# Mutating a nanobody against HigA

The target is killer suppression protein HigA from Burkholderiales, and the sequence used may be a single domain of it.

Target sequence: MPIQLAFQDENLRKVCESTVSAKRKYGGLAGPSLHARLADLKAADSPSDLVDWGLAKFDQASDSQIIIFIDDEYHVRAAANHNPPPGTPGKLDWKQVTRVKILSIERANEN

Starting nanobody (VHH, 123 residues): EVQLVESGGGLVQPGGSLRLSCAASGFTFSSSWMSWVRQAPGKGLEWIGRINSDGYTGYNPSLESLVTISRDNSKNTLYLQMNSLRAEDTATYYCARINLAGPLRSLFAFDYWGQGTTVTVSS

Numbering runs sequentially along each chain and follows no antibody scheme. The site on HigA combines a helix carrying Arg37 and Asp40, a stretch from Asp52 to Lys57, and a strand bearing Phe69 that leads into an acidic loop at Asp71 and Asp72. Every structure and binding outcome here comes from computational prediction, with nothing measured.

Each candidate is made from the parent, the best design so far, which is initially the starting nanobody.

## The starting contacts across the CDRs

The first candidate changes tryptophan 33 to serine in CDR1 and arginine 50 to asparagine in CDR2. Compared with the parent, the predicted outcome is a loss. Binder Trp33 rests on target Phe69 and Asp71 and hydrogen-bonds to Asp72, while binder Arg50 bonds to the target's Gly54 backbone and lies against Leu55. The variant cannot be placed reliably. Shorter side chains may not reach these partners, but neither mutation can be blamed alone.

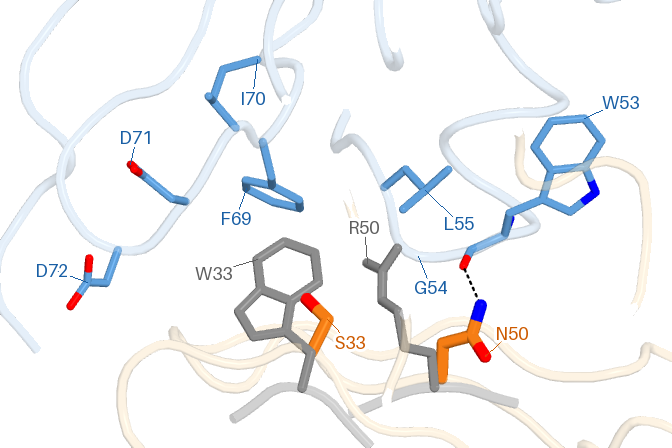
Tryptophan 33 to serine and arginine 50 to asparagine near target Gly54, Phe69 and Asp72, with old side chains gray, new ones orange and target residues blue. Throughout, dashed lines are the polar contacts of just the one model drawn; the discussion ignores those that don't recur across predictions.

As a result of mutating glycine 58 to serine in CDR2, predicted affinity decreases. The glycine only grazes target Asp52, Trp53 and Gly54, and the serine variant finds no convincing fit. There may be little room for a side chain, or the backbone may need glycine's flexibility.

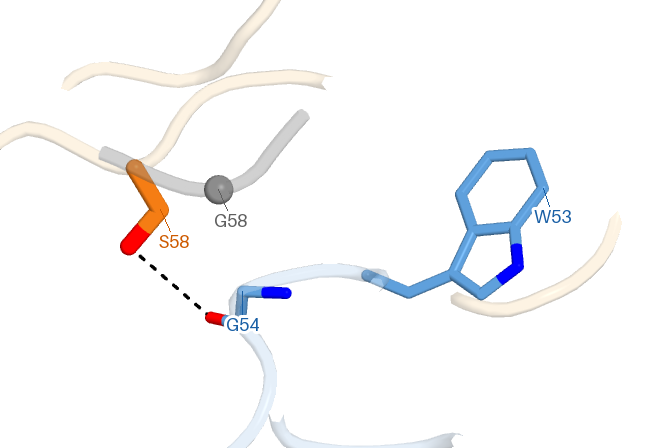
Glycine 58 to serine, beside target Trp53 and Gly54.

A CDR3 candidate with leucine 100 to valine and alanine 101 to isoleucine shows a loss in computed affinity. Binder Leu100 lies against target Asp71 and bonds through its backbone to target Ser33 and Arg37; binder Ala101 brushes the same helix. The variant's placement is uncertain. Two adjacent beta-branched residues could distort the backbone that makes those bonds.

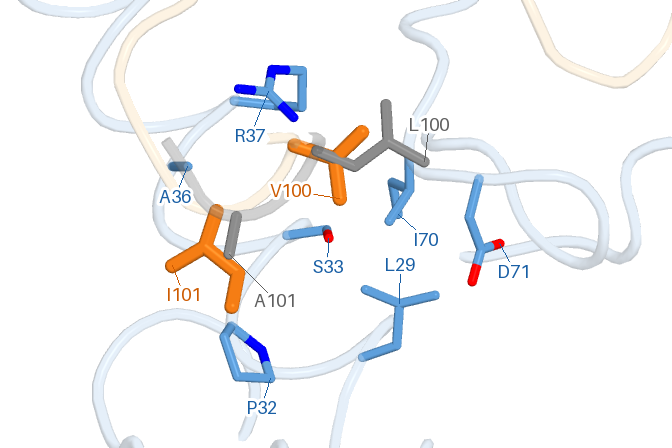
Leucine 100 to valine and alanine 101 to isoleucine, with target Ser33, Ala36, Arg37 and Asp71.

Should arginine 50 to tyrosine and tyrosine 59 to leucine be adopted in CDR2, HigA is expected to be held more weakly. The arginine donates a hydrogen bond to the target's Gly54 backbone, whereas binder Tyr59 only skims target Asp52 and Trp53. That makes position 50 the likelier cause, though the pair is tested together and yields no dependable structure.

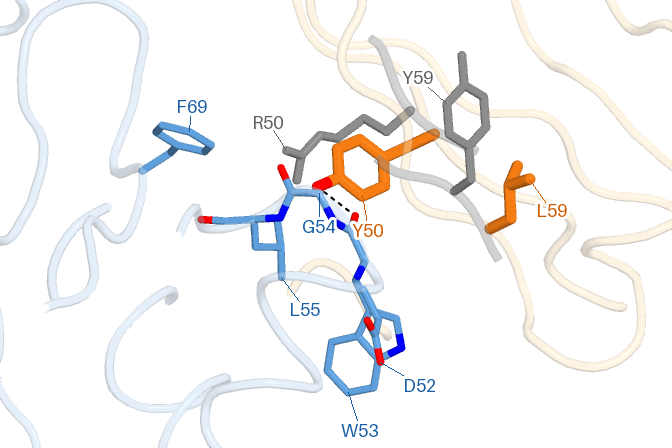
Arginine 50 to tyrosine and tyrosine 59 to leucine, near target Asp52 through Leu55.

When asparagine 52 to aspartate is introduced into CDR2, modelled binding weakens. The asparagine makes only glancing contact with target Phe69, and the variant has no settled position. A new negative charge may be unwelcome near the target's acidic loop.

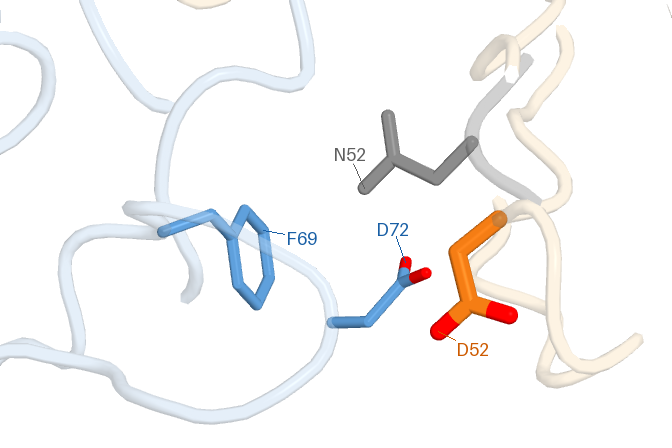
Asparagine 52 to aspartate, with target Phe69 and Asp72.

For serine 53 to threonine in CDR2, the predicted outcome is a wash. Both side chains offer a hydroxyl, and both hydrogen-bond to target Asp72. Binder Arg105 gains contact with target Asp40 without evident benefit, and the parent stays.

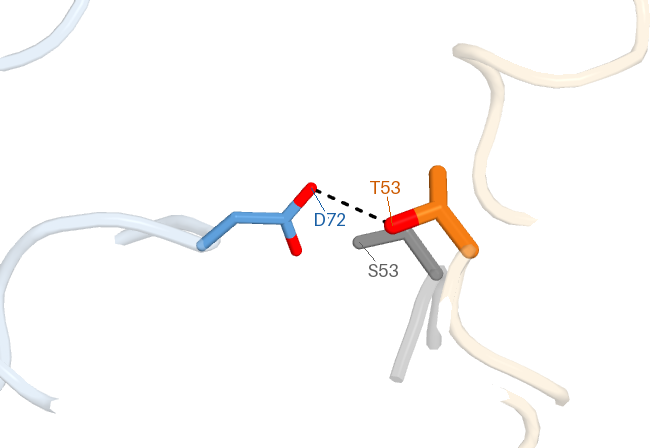
Serine 53 to threonine, beside target Asp72.

With asparagine 52 to serine in CDR2 and arginine 105 to glutamine in CDR3, computed affinity decreases. In the parent, Asn52 is at the edge of target Phe69 and Arg105 leans on target Leu55. Both side chains shorten, but without a trustworthy model of the complex, the contacts cannot say which matters.

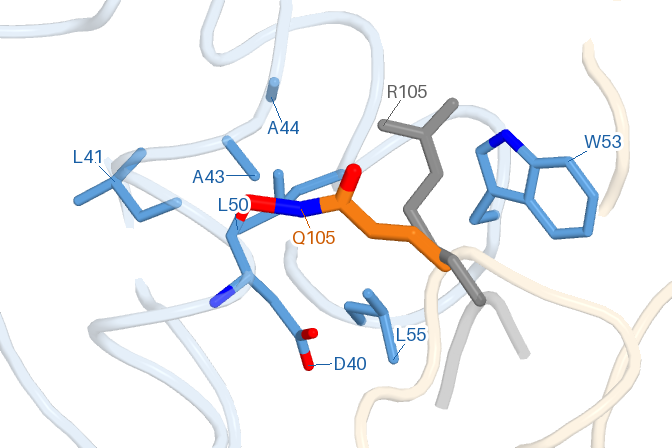
Arginine 105 to glutamine, among target Asp40, Ala43, Trp53 and Leu55.

The CDR2 candidate tyrosine 59 to alanine shows essentially no change in predicted affinity and is not kept. Faint contact with target Asp52 persists, while that with Trp53 disappears. The aromatic ring seems to contribute little here.

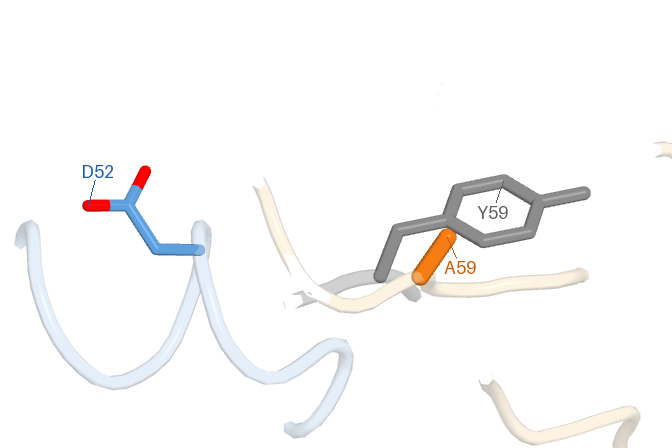
Tyrosine 59 to alanine, beside target Asp52.

Should arginine 50 to lysine be adopted, the target is expected to be held about equally tightly. Lysine keeps the hydrogen bond and packing at target Gly54, though it gives up Leu55. A long, positively charged donor appears sufficient to reach this backbone. The parent retains arginine.

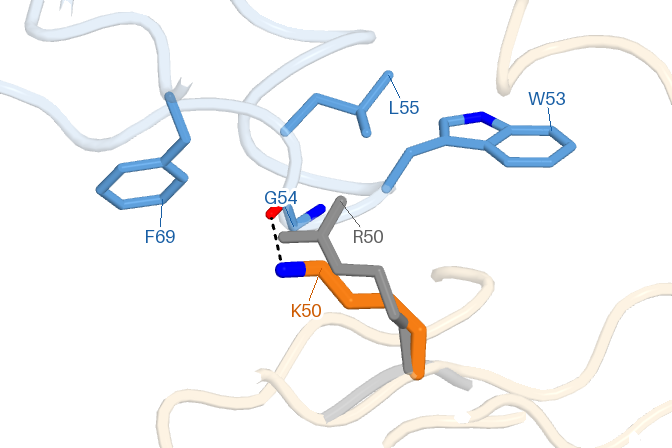
Arginine 50 to lysine, with target Trp53, Gly54, Leu55 and Phe69.

When glycine 58 to asparagine and arginine 105 to threonine enter the parent together, predicted binding weakens. The glycine's light touch on target Asp52 through Gly54 and the arginine's contact with Leu55 give way to an unresolved arrangement. Crowding at binder position 58 would agree with the serine result, but this pair does not isolate it.

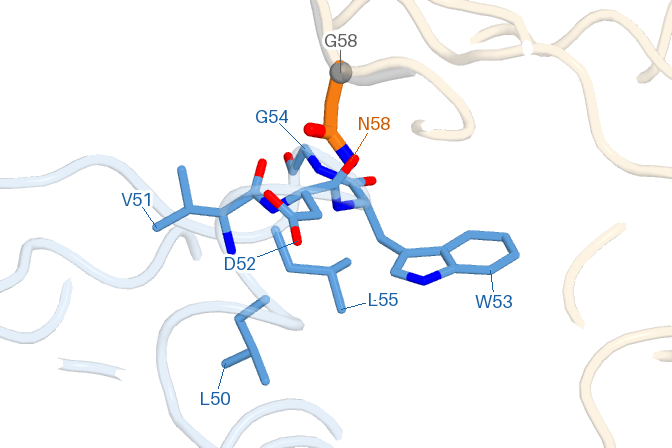
Glycine 58 to asparagine, laid onto the parent's pose near target Asp52, Trp53 and Gly54.

## CDR2 and the acidic loop

For aspartate 54 to tyrosine in CDR2, the predicted outcome against the parent is a gain. The aspartate has no stable partner on HigA. Tyrosine lies against target Phe69, Asp71, Asp72 and Ala108, and hydrogen-bonds to the backbone of Asp71 and Asp72. It plausibly helps by supplying a broad ring and a hydroxyl while removing a negative charge near an acidic surface.

Neighbouring contacts shift too. Binder Ser31 takes over bonding to target Asp72 from binder Trp33 and Ser53, Trp33 reaches target Ile70, and framework Trp47 leaves target Trp53. This candidate becomes the parent.

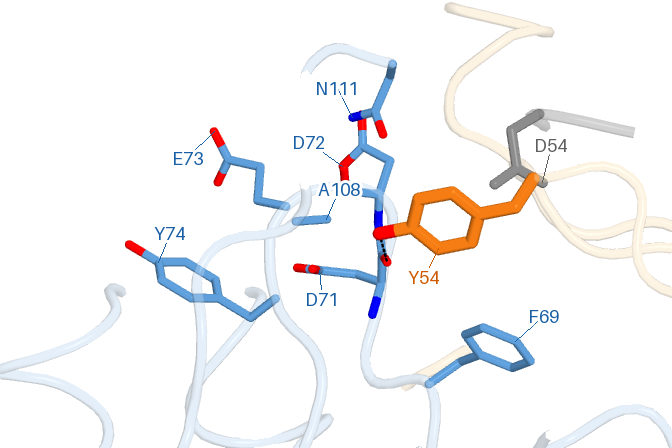
Aspartate 54 to tyrosine, with target Phe69, Asp71, Asp72 and Ala108.

As a result of serine 53 to arginine, predicted affinity falls sharply. In this parent the serine only lightly meets target Asp71 and Asp72, and the arginine variant has no credible docking. Although a positive charge looks suited to those aspartates, its bulk may disturb the seating of binder Tyr54 next door.

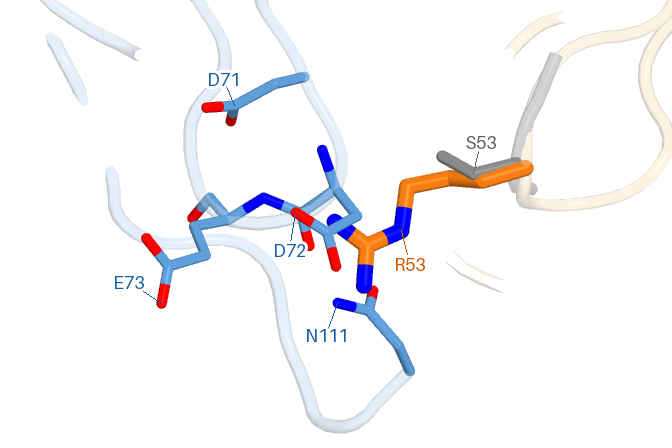
Serine 53 to arginine, laid onto the parent's pose near target Asp71, Asp72 and Glu73.

## Around target Leu55 and along CDR2

The CDR3 candidate leucine 104 to serine shows a loss in modelled affinity. Leucine nestles against target Arg37 and Leu55, and its backbone bonds to Asp40. Serine keeps only a trace of contact with Asp40, and binder Arg105 loses its own backbone bond to that residue. The hydrophobic side chain probably holds this part of the loop in place.

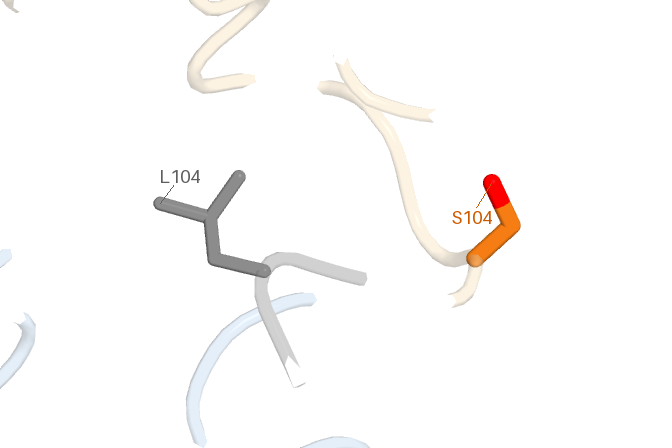
Leucine 104 to serine, with the parent laid onto the new pose and no target residue close enough to draw.

Should arginine 50 to proline be adopted, HigA is expected to be held more weakly. In this parent, Arg50 bonds to the backbone of target Trp53 and rests on Leu55. Proline touches Trp53 but cannot donate a hydrogen bond. Binder Trp47, Ser53 and Tyr59 gain contacts, while binder Ser31 and Arg105 lose their bonds to target Asp72 and Asp40, respectively. The additions apparently do not compensate.

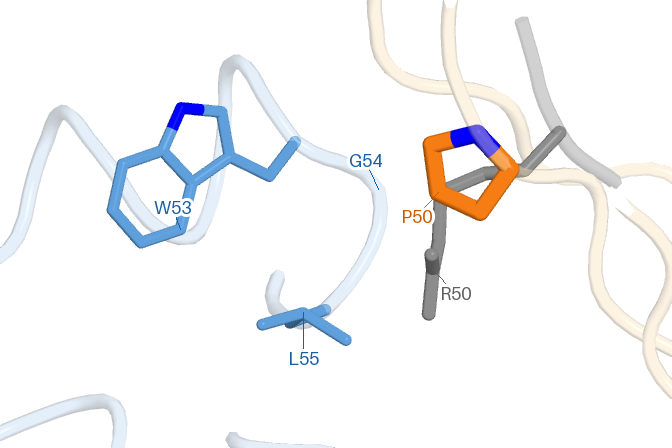
Arginine 50 to proline, beside target Trp53, Gly54 and Leu55.

When serine 53 to isoleucine is introduced, computed binding weakens. Serine sits at the fringe of target Asp71 and Asp72, and the isoleucine variant cannot be positioned with confidence. Since threonine is tolerated, albeit in the earlier parent, the position seems to prefer a small side chain with a hydroxyl.

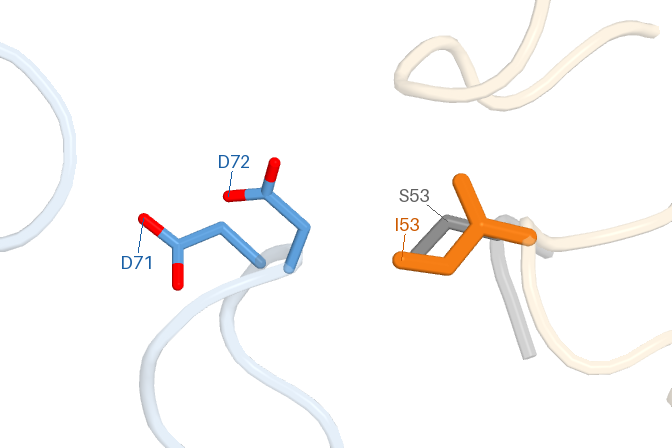
Serine 53 to isoleucine, with target Asp71 and Asp72.

## CDR3 along the target helix

For glycine 102 to threonine in CDR3, the predicted outcome is a gain. Both residues make the same backbone hydrogen bond to target Arg37. Elsewhere, binder Trp33 gains contact with Arg37 and loses target Ile70 and Asp71. These contacts do not clearly explain the improvement, though threonine may stiffen the loop. The new parent carries Tyr54 and Thr102.

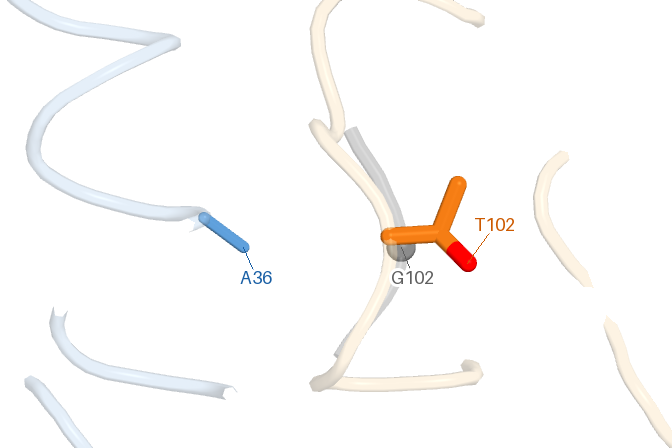
Glycine 102 to threonine, beside target Ala36.

With arginine 105 to leucine and alanine 109 to proline, both in CDR3, predicted affinity increases. The parent's Arg105 lies against target Ala43 and Trp53. Leucine keeps both and adds packing and a backbone hydrogen bond at Asp40. Binder Pro103 meets target Ala39, and binder Trp33 regains target Ile70 and Asp71 while leaving Leu55. Neither residue at binder position 109 contacts HigA consistently, so any effect of proline is probably through loop shape. Both mutations pass into the parent, with the credit unassigned.

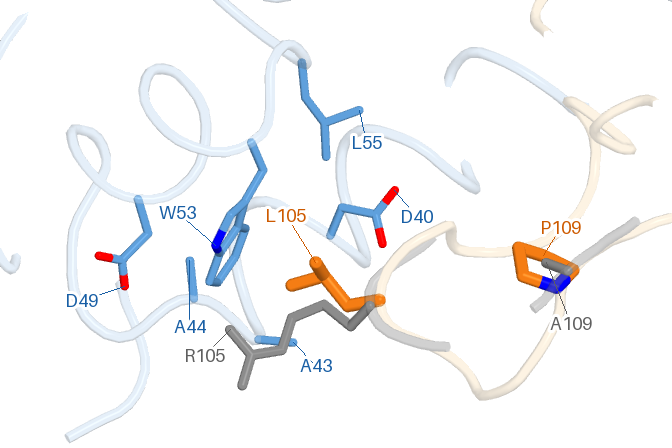
Arginine 105 to leucine and alanine 109 to proline, with target Asp40, Ala43 and Trp53.

The candidate leucine 105 to asparagine shows essentially no change in computed affinity, so leucine stays. Asparagine preserves the backbone bond to target Asp40 but loses the packing against Asp40, Ala43 and Trp53, while binder Trp33 recovers target Leu55. Leucine's packing therefore looks dispensable. The preceding gain may owe more to the backbone bond, the proline or the removal of arginine.

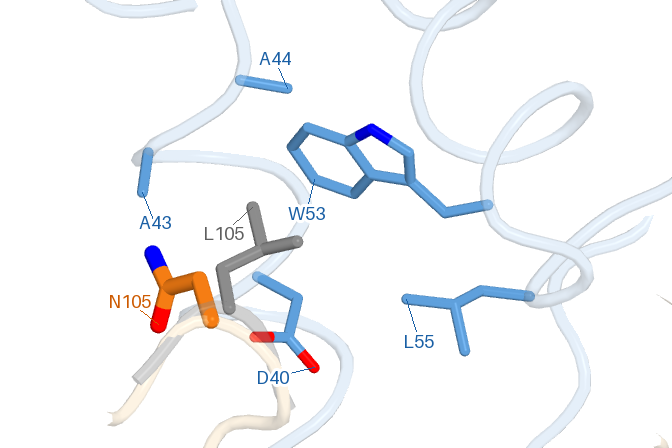
Leucine 105 to asparagine, near target Asp40, Ala43, Trp53 and Leu55.

## The whole interface

The best design combines aspartate 54 to tyrosine, glycine 102 to threonine, arginine 105 to leucine and alanine 109 to proline. Its predicted binding is far better than that of the starting nanobody, although confidence in the modelled interface is only moderate.

Final sequence: EVQLVESGGGLVQPGGSLRLSCAASGFTFSSSWMSWVRQAPGKGLEWIGRINSYGYTGYNPSLESLVTISRDNSKNTLYLQMNSLRAEDTATYYCARINLATPLLSLFPFDYWGQGTTVTVSS

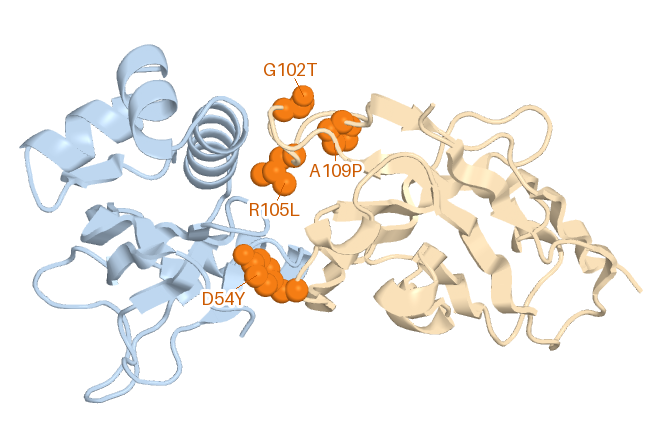
The final complex, with the target pale blue, the binder pale orange and side chains that differ from the start as orange spheres.

Around target Phe69 and the acidic loop, the predictions favor aromatic side chains: binder Trp33, Tyr54 and Tyr56. Tyr54 has the clearest support, combining ring packing with hydrogen bonds to the target backbone. Beside it, they favor a small hydroxyl-bearing residue at position 53. Position 50 suits a long, positive donor, arginine or lysine, that reaches the target backbone around Trp53 and Gly54.

Along the target helix, the predictions favor a CDR3 that offers its backbone to Arg37 and Asp40 from binder positions 100, 102, 104 and 105. Hydrophobic Leu104 appears to anchor this loop, and threonine is preferred to glycine at 102. With Pro109 present, position 105 accepts leucine or asparagine.

The models argue against aspartate at binder position 52, bulky residues at 53, proline at 50, serine at 104 and replacement of Gly58. Mutations at 33, 100 and 101 also call for caution, though they are tested only in pairs. Light contact is no guarantee that a position is free to change: binder Tyr59 can lose its ring at no evident predicted cost, while Asn52, Ser53 and Gly58 are all sensitive.